A histidine at the end of a helix, with an arginine beside it and hydrophobic side chains nearby, marks the binding site on this target, an anti-anti-sigma factor from Nonomuraea. The binder was a helical minibinder of 93 residues. All structures and outcomes here were computed, and none was tested by experiment.

Target: MTNELGVSVTTYPRGVVIHLSGPLGAGAAQRLGEALAAVDERATPAVILDLEQVPACDVQGMGAIIAAMKHAARRDIRLIMAAAGPPVARAVERHGLTERAELRHSVREAVAELEG

Starting binder: SEELEEEIREQLEDIKSMAAQLAELIKVQENPERKRALREMYRAGKKFLRKYAETGEVDIEEFKRIIMGMHDVIYEFGPDELEEVERRLAEAQ

Backbone model:
Amino acid sequence: MTNELGVSVTTYPRGVVIHLSGPLGAGAAQRLGEALAAVDERATPAVILDLEQVPACDVQGMGAIIAAMKHAARRDIRLIMAAAGPPVARAVERHGLTERAELRHSVREAVAELEG
Amino acid sequence: SEELEEEIREQLEDIKSMAAQLAELIKVQENPERKRALREMYRAGKKFLRKYAETGEVDIEEFKRIIMGMHDVIYEFGPDELEEVERRLAEAQ
């Protein structure tokens, strides 16, 4: 089954980085949900969503992010969004998520917080 | 003003897209309480679009409340359920 959103995972001692590539849209909730379901919260209390390679986010993509935030919260997993470009950042603000979301400028910054 | 017009267009498209999802969820929802919640958000979205058609203006805070309410009722469904709705939307055209 083929889709536009690429997902890859990098594991660190204190967290997991989920690297997203391509537009966040239809099908994103399933792809991101599968990636989060694979995370073992006993070993990894934090997840970083790497948004550097995400050039666009429509309303279904925002739904996928909201679903991911709810999924992580239910499991007491800290979810950090990193490296969001202007289109994604605007979508987050447009949908009123600024106060709910934990944002960082880069993946390196987010990872440093987990390891430091 | 071109940036403002684009932002309004994006807001309207967001509401229209989610209303289409709500319409499909309403068709398949058998729980009366959940069906009522879906219908309320569907109507809220349609009212927002009508208000824009009548006034030409968008209230940003109203948009945020409606879109978050729509997200809340839609994404109480699991990923498998939402995938099926997306499939139905593609078929219904």
């Amino acid at each position: 089954m083929t889709n536009e959103l690429g997902v890859s995972v990098t594991t660190y001692p204190r967290g997991v980085v989920i690297h997203l590539s391509g537009p966040l849209g239809a099908g994103a909730a399933q792809r991101l949900g599968e990636a989060l379901a694979a995370v073992d919260e006993r070993a990894t209390p934090a997840v970083i969503l790497d948004l550097e390679q995400v050039p666009a986010c429509d309303v279904q993509g925002m739904g996928a992010i909201i679903a991911a935030m709810k999924h992580a919260a239910r499991r007491d997993i800290r979810l950090i969004m990193a490296a969001a470009g202007p289109p994604v950042a605007r979508a987050v603000e447009r949908h009123g998520l600024t106060e709910r979301a934990e944002l960082r400028h880069s993946v390196r910054e987010a990872v440093a917080e987990l390891e430091g | 003003s071109e940036e403002l017009e684009e932002e309004i267009r994006e807001q309207l498209e967001d509401i229209k897209s989610m209303a289409a999802q709500l319409a499909e969820l309403i068709k398949v929802q058998e729980n009366p309480e959940r069906k009522r919640a879906l219908r309320e958000m569907y109507r809220a979205g349609k009212k927002f679009l009508r208000k824009y058609a009548e006034t030409g203006e968008v209230d940003i805070e109203e948009f945020k409340r409606i879109i978050m309410g729509m997200h809340d009722v839609i994404y109480e469904f699991g990923p498998d359920e939402l995938e099926e709705v997306e499939r139905r939307l593609a078929e219904a055209q």

In the starting model, the binder's D14 (helix 1) and H71 (helix 3) hydrogen-bonded to that histidine, H95. Acidic binder residues formed salt bridges with the target's R94 and K70.

## Variant 1: D14N and P79V

Together, D14N and P79V were predicted to weaken binding greatly, leaving no reliable docked arrangement. D14 had touched the target's V59, hydrogen-bonded to H95 and paired with R94, while P79 in helix 4 had no steady partner. Losing the negative charge beside R94 was a plausible cause.

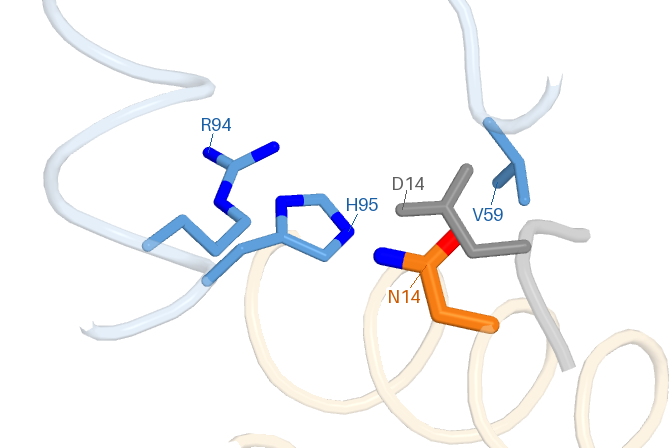
D14N beside target V59, R94 and H95, with the old side chain gray, the new one orange and target residues blue. Dashes in these pictures mark polar contacts in a single prediction; the discussion ignores those that don't recur across predictions.

## Variant 2: D14N and P79M

Pairing D14N with P79M also sent computed binding far down, and the binder's placement was again uncertain. Asparagine can hydrogen-bond but cannot form a salt bridge, which made the shared change the suspect, though it was never tested alone.

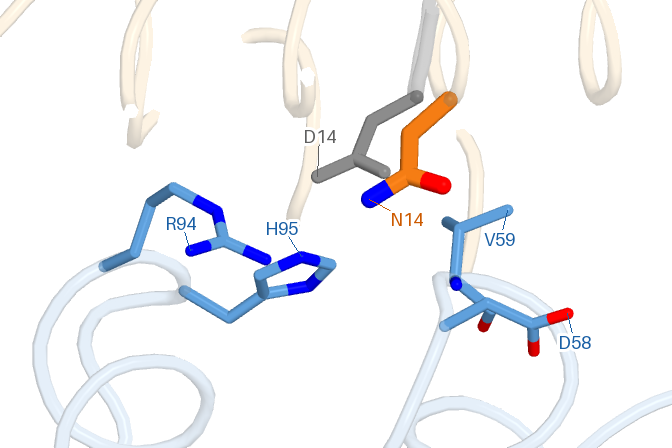
D14N overlaid on the earlier pose, near target V59, R94 and H95.

## Variant 3: E7F and Y75T

With E7F and Y75T, the binder was predicted to bind more tightly, and both changes were kept. In helix 1, F7 lay against the target's R94, where E7 had made no steady contact. In helix 3, Y75 had met only the target's G63, whereas T75 also reached I66 and A67 and hydrogen-bonded to K70. The smaller residue may have allowed a closer approach, since helix 4 gained contacts too.

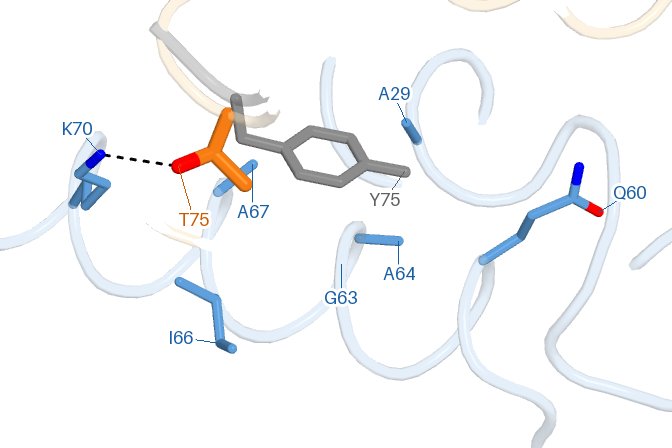
Y75T among target G63, I66, A67 and K70.

## Variant 4: I67M, D72N and E76I

The helix 3 changes I67M, D72N and E76I were far inferior by the score to the best design so far, with no dependable pose. I67 had rested against the target's H95, while D72 and E76 had engaged its K70. Removing acids near that lysine, or disturbing the fit at H95, could have been responsible.

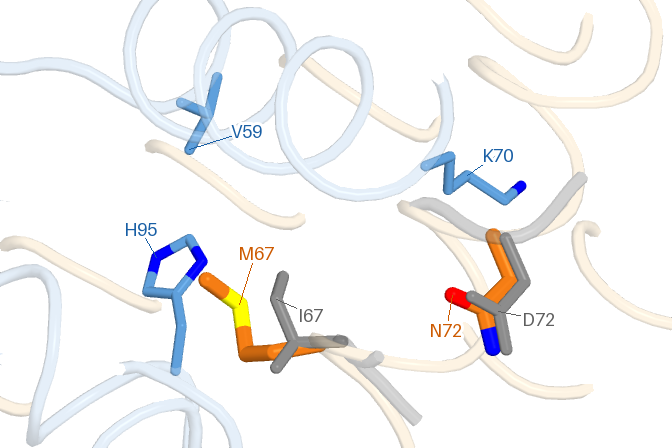
D72N and I67M overlaid on the earlier pose, with target V59, K70 and H95.

## Variant 5: P79M

On its own, P79M was computed to be highly unfavorable. The proline had by now settled against the target's A29 and Q30, and methionine left the docking uncertain. A compact, rigid ring probably suited this spot better than a long, flexible chain.

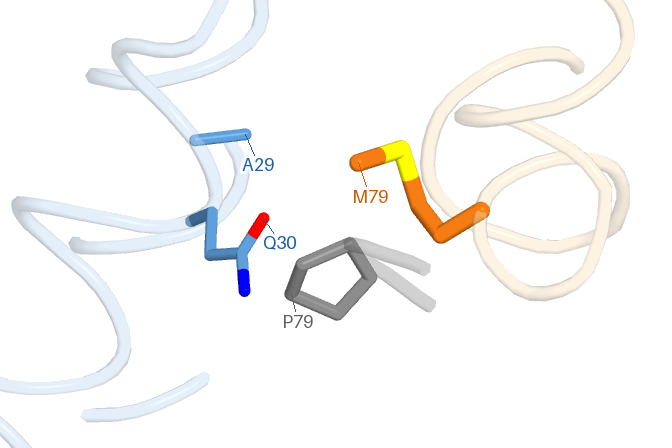
P79M overlaid on the earlier pose, beside target A29 and Q30.

## Variant 6: Q21S and T75M

Q21S with T75M lowered computed binding sharply, and no convincing complex emerged. Q21 in helix 1 had only grazed the target's V59 and Q60, while T75 had been closely engaged. Methionine lacks the hydroxyl that threonine offered the target's K70, which may have mattered.

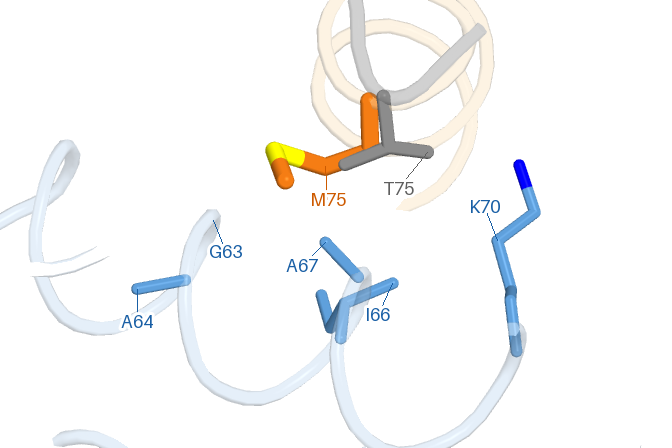
T75M overlaid on the earlier pose, among target G63, I66, A67 and K70.

## Variant 7: Q21Y and E86I

The variant carrying Q21Y and E86I was predicted to bind far more weakly and could not be placed reliably. E86 in helix 4 had touched the target's A26 and Q60 and hydrogen-bonded to the G27 backbone. An isoleucine side chain cannot make that bond, and tyrosine may have crowded Q60.

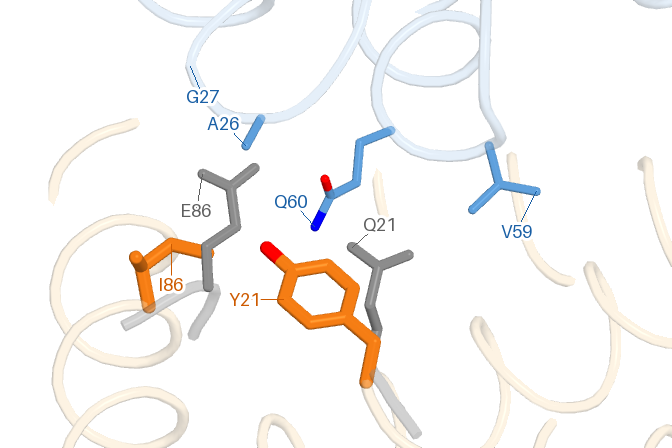
E86I and Q21Y overlaid on the earlier pose, with target A26, G27, V59 and Q60.

## Variant 8: K64Q

K64Q, in helix 3, was predicted to strengthen binding and was carried forward. Lysine had formed a salt bridge with the target's E93 and touched G96. Glutamine hydrogen-bonded to the backbone of E93 and R94 and nestled against H95 and G96. Its amide apparently suited the carbonyls exposed at the end of this target helix.

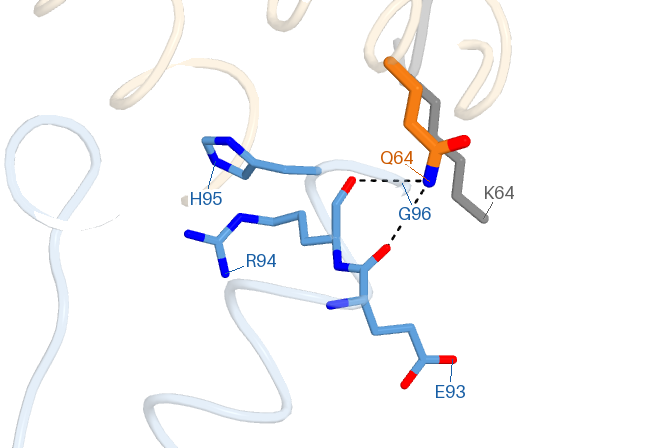
K64Q beside target E93, R94, H95 and G96.

## Variant 9: F63W

After F63W, computed binding fell steeply and the pose became unreliable. The helix 3 phenylalanine had leaned on the target's R94 and H95, where tryptophan's larger ring probably lacked room.

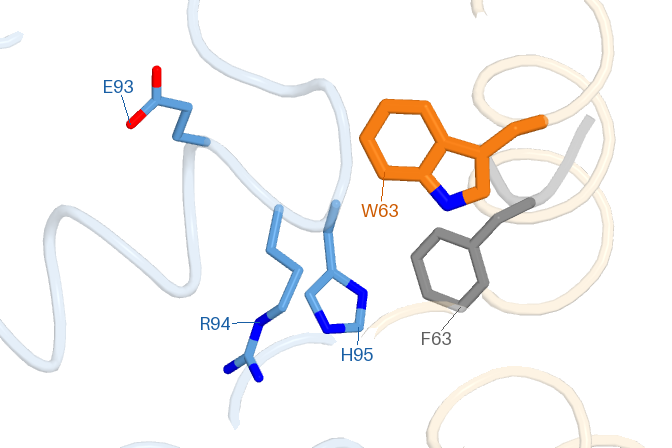
F63W near target E93, R94 and H95.

## Variant 10: E40K

E40K left computed binding essentially unchanged and was not kept. Neither residue at this helix 2 position made steady contact with the target, which likely explains the indifference to charge.

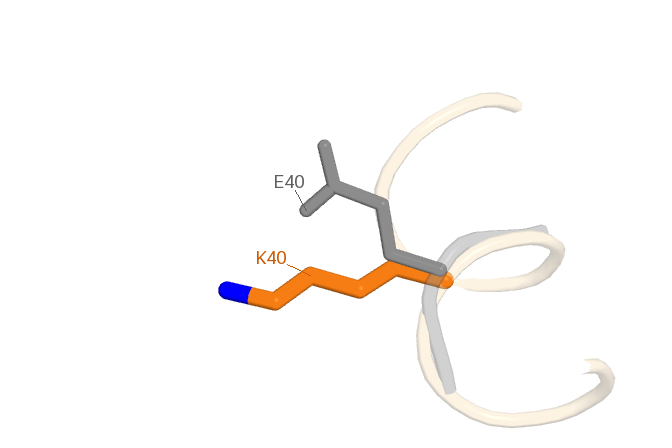
E40K, with no target residue close enough to draw.

## Variant 11: Q21L, F63N and E86N

Combined, Q21L, F63N and E86N were superior by the score, giving the best design so far. L21 sat against the target's Q60, which glutamine had merely brushed. N86 stayed on the target's A26 and traded the G27 hydrogen bond for one to Q60. N63 gave up phenylalanine's contacts, while the binder's Q11 gained a bond to the target's R94 backbone. A better fit around Q60 may have helped, but no change was isolated.

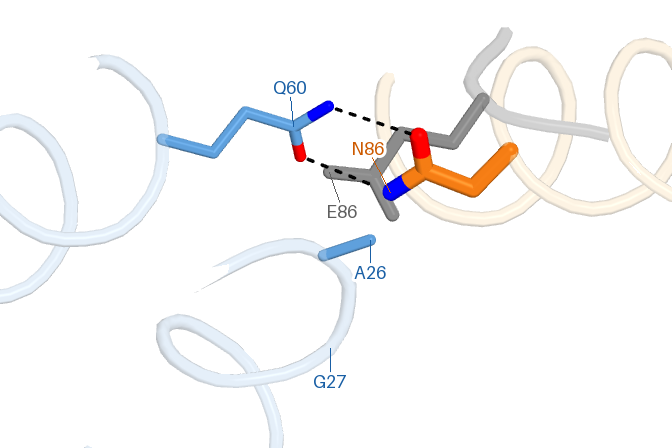
E86N with target A26, G27 and Q60.

## Variant 12: E5K, E24Q and E84A

E5K, E24Q and E84A were together computed to be unfavorable. These positions in helices 1 and 4 had no steady target contact before or after, so the contacts did not explain the result.

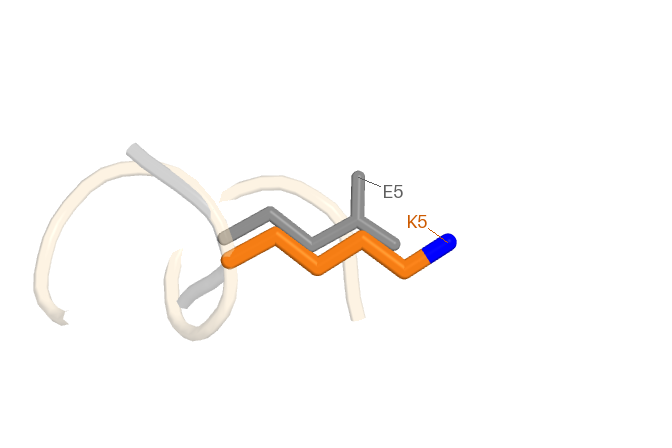
E5K, with no target residue within drawing range.

## Variant 13: E57K and Q64K

E57K plus the reversal Q64K came out about level by the score, and neither was adopted. Binder position 57, in a loop, stayed off the target. K64 retained contact with the target's G96 but lost H95 and the E93 backbone bond. Glutamine's earlier advantage may have depended on its surroundings, or E57K may have offset its loss.

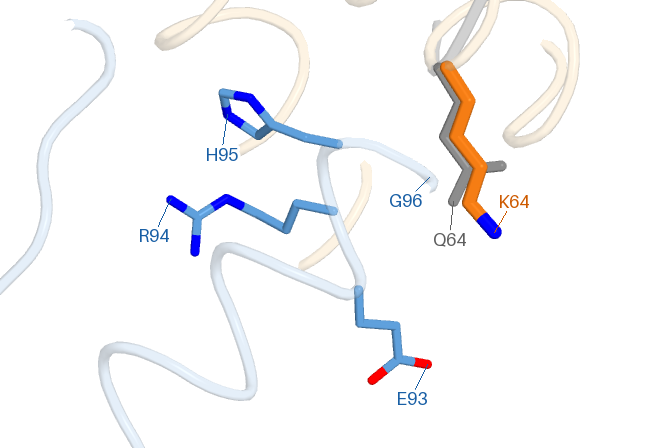
Q64K beside target E93, R94, H95 and G96.

## Variant 14: H71A

The single change H71A was predicted to weaken binding severely. Histidine had fitted against the target's M62, I66 and H95 while hydrogen-bonding to H95, and alanine scarcely reached I66. The ring seems to have supplied both bulk and a polar partner.

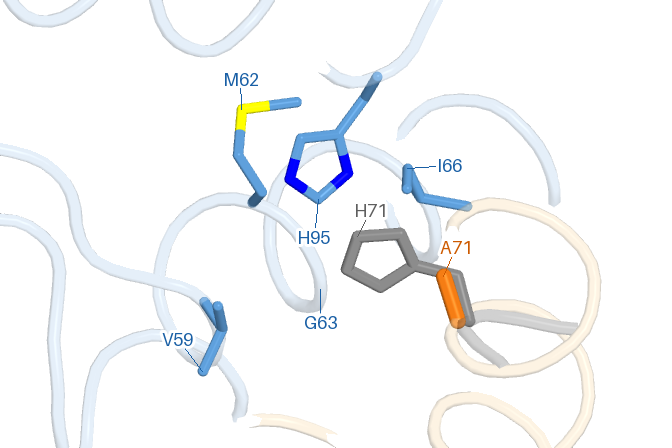
H71A facing target M62, I66 and H95.

## Variant 15: Q11M and L82F

With Q11M and L82F, computed binding went down. M11 still touched the target's R94 but lost the hydrogen bond to its backbone, a possible cause. F82 in helix 4 only skimmed the target's Q60, as leucine had, and the binder's L21 lost its contact there.

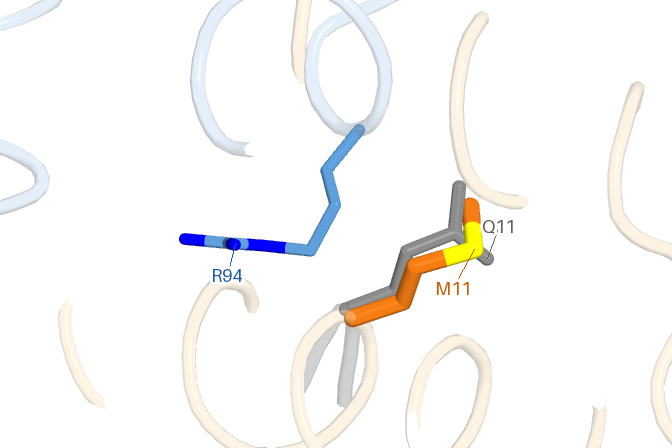
Q11M next to target R94.

## Variant 16: Q64K and V73P

Q64K combined with V73P was inferior by the score. Lysine again lost the bond to the target's E93 backbone, and binder position 73 made no steady contact either way. Since Q64K had been tolerated in variant 13, distortion of helix 3 by proline was the likelier cause. Consistent with that, the binder's H71 no longer packed against the target's H95.

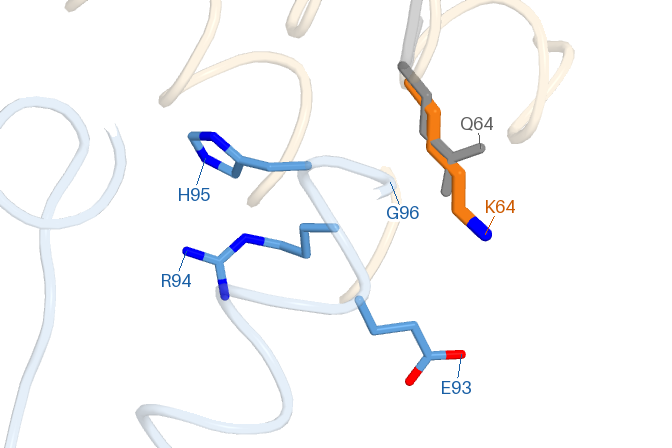
Q64K with target E93, R94, H95 and G96.

## Variant 17: D14Y, Q64L and M68T

A binder with D14Y, Q64L and M68T was predicted to bind much more weakly, with no trustworthy pose. The changes removed the aspartate that engaged the target's R94 and H95, the amide that bonded to E93, and the methionine that covered I66 and L97. Any of these could have contributed.

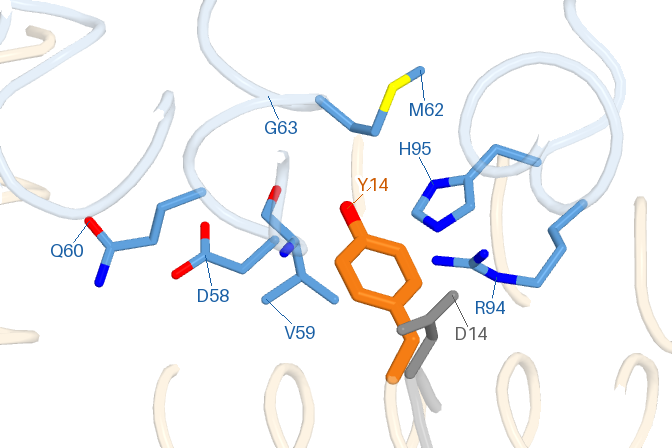
D14Y overlaid on the earlier pose, near target V59, R94 and H95.

## What the predictions favor

Variant 11 was the best overall and far superior to the start by the score, with a confidently predicted interface. It carried E7F, Q21L, F63N, K64Q, Y75T and E86N.

Final binder: SEELEEFIREQLEDIKSMAALLAELIKVQENPERKRALREMYRAGKKFLRKYAETGEVDIEENQRIIMGMHDVITEFGPDELEEVNRRLAEAQ

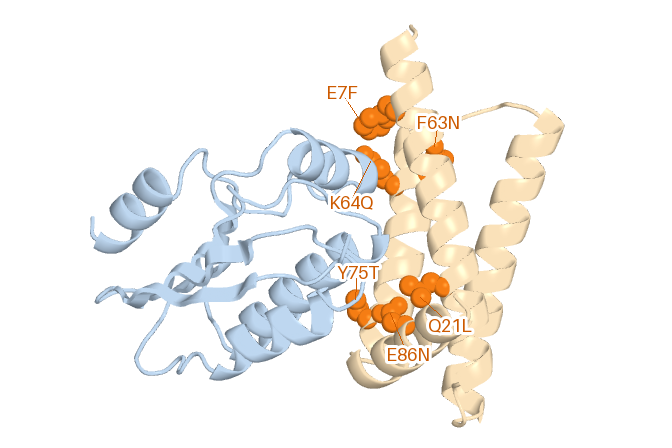
The final complex, with the target pale blue, the binder pale orange and side chains that differ from the start as orange spheres.

The predictions favored a binder that surrounds the target's R94 and H95. The clearest evidence was for histidine at binder position 71, which hydrogen-bonded to H95 while covering M62 and I66. Aspartate at 14, glutamines at 11 and 64 for the target's backbone, and phenylalanine at 7 completed this region, though their support came mostly from combined changes.

Elsewhere, the favored binder placed hydrophobic M18, I67 and M68 over the target's V59, H95, I66 and L97. Its acidic D72 and small, polar T75 met the target's K70, and its L21 and N86 met the target's Q60.

The predictions argued against alanine at binder position 71, tryptophan at 63 and methionine at 79. Less directly, they also argued against proline within helix 3 and against removing the acids that face the target's R94 and K70.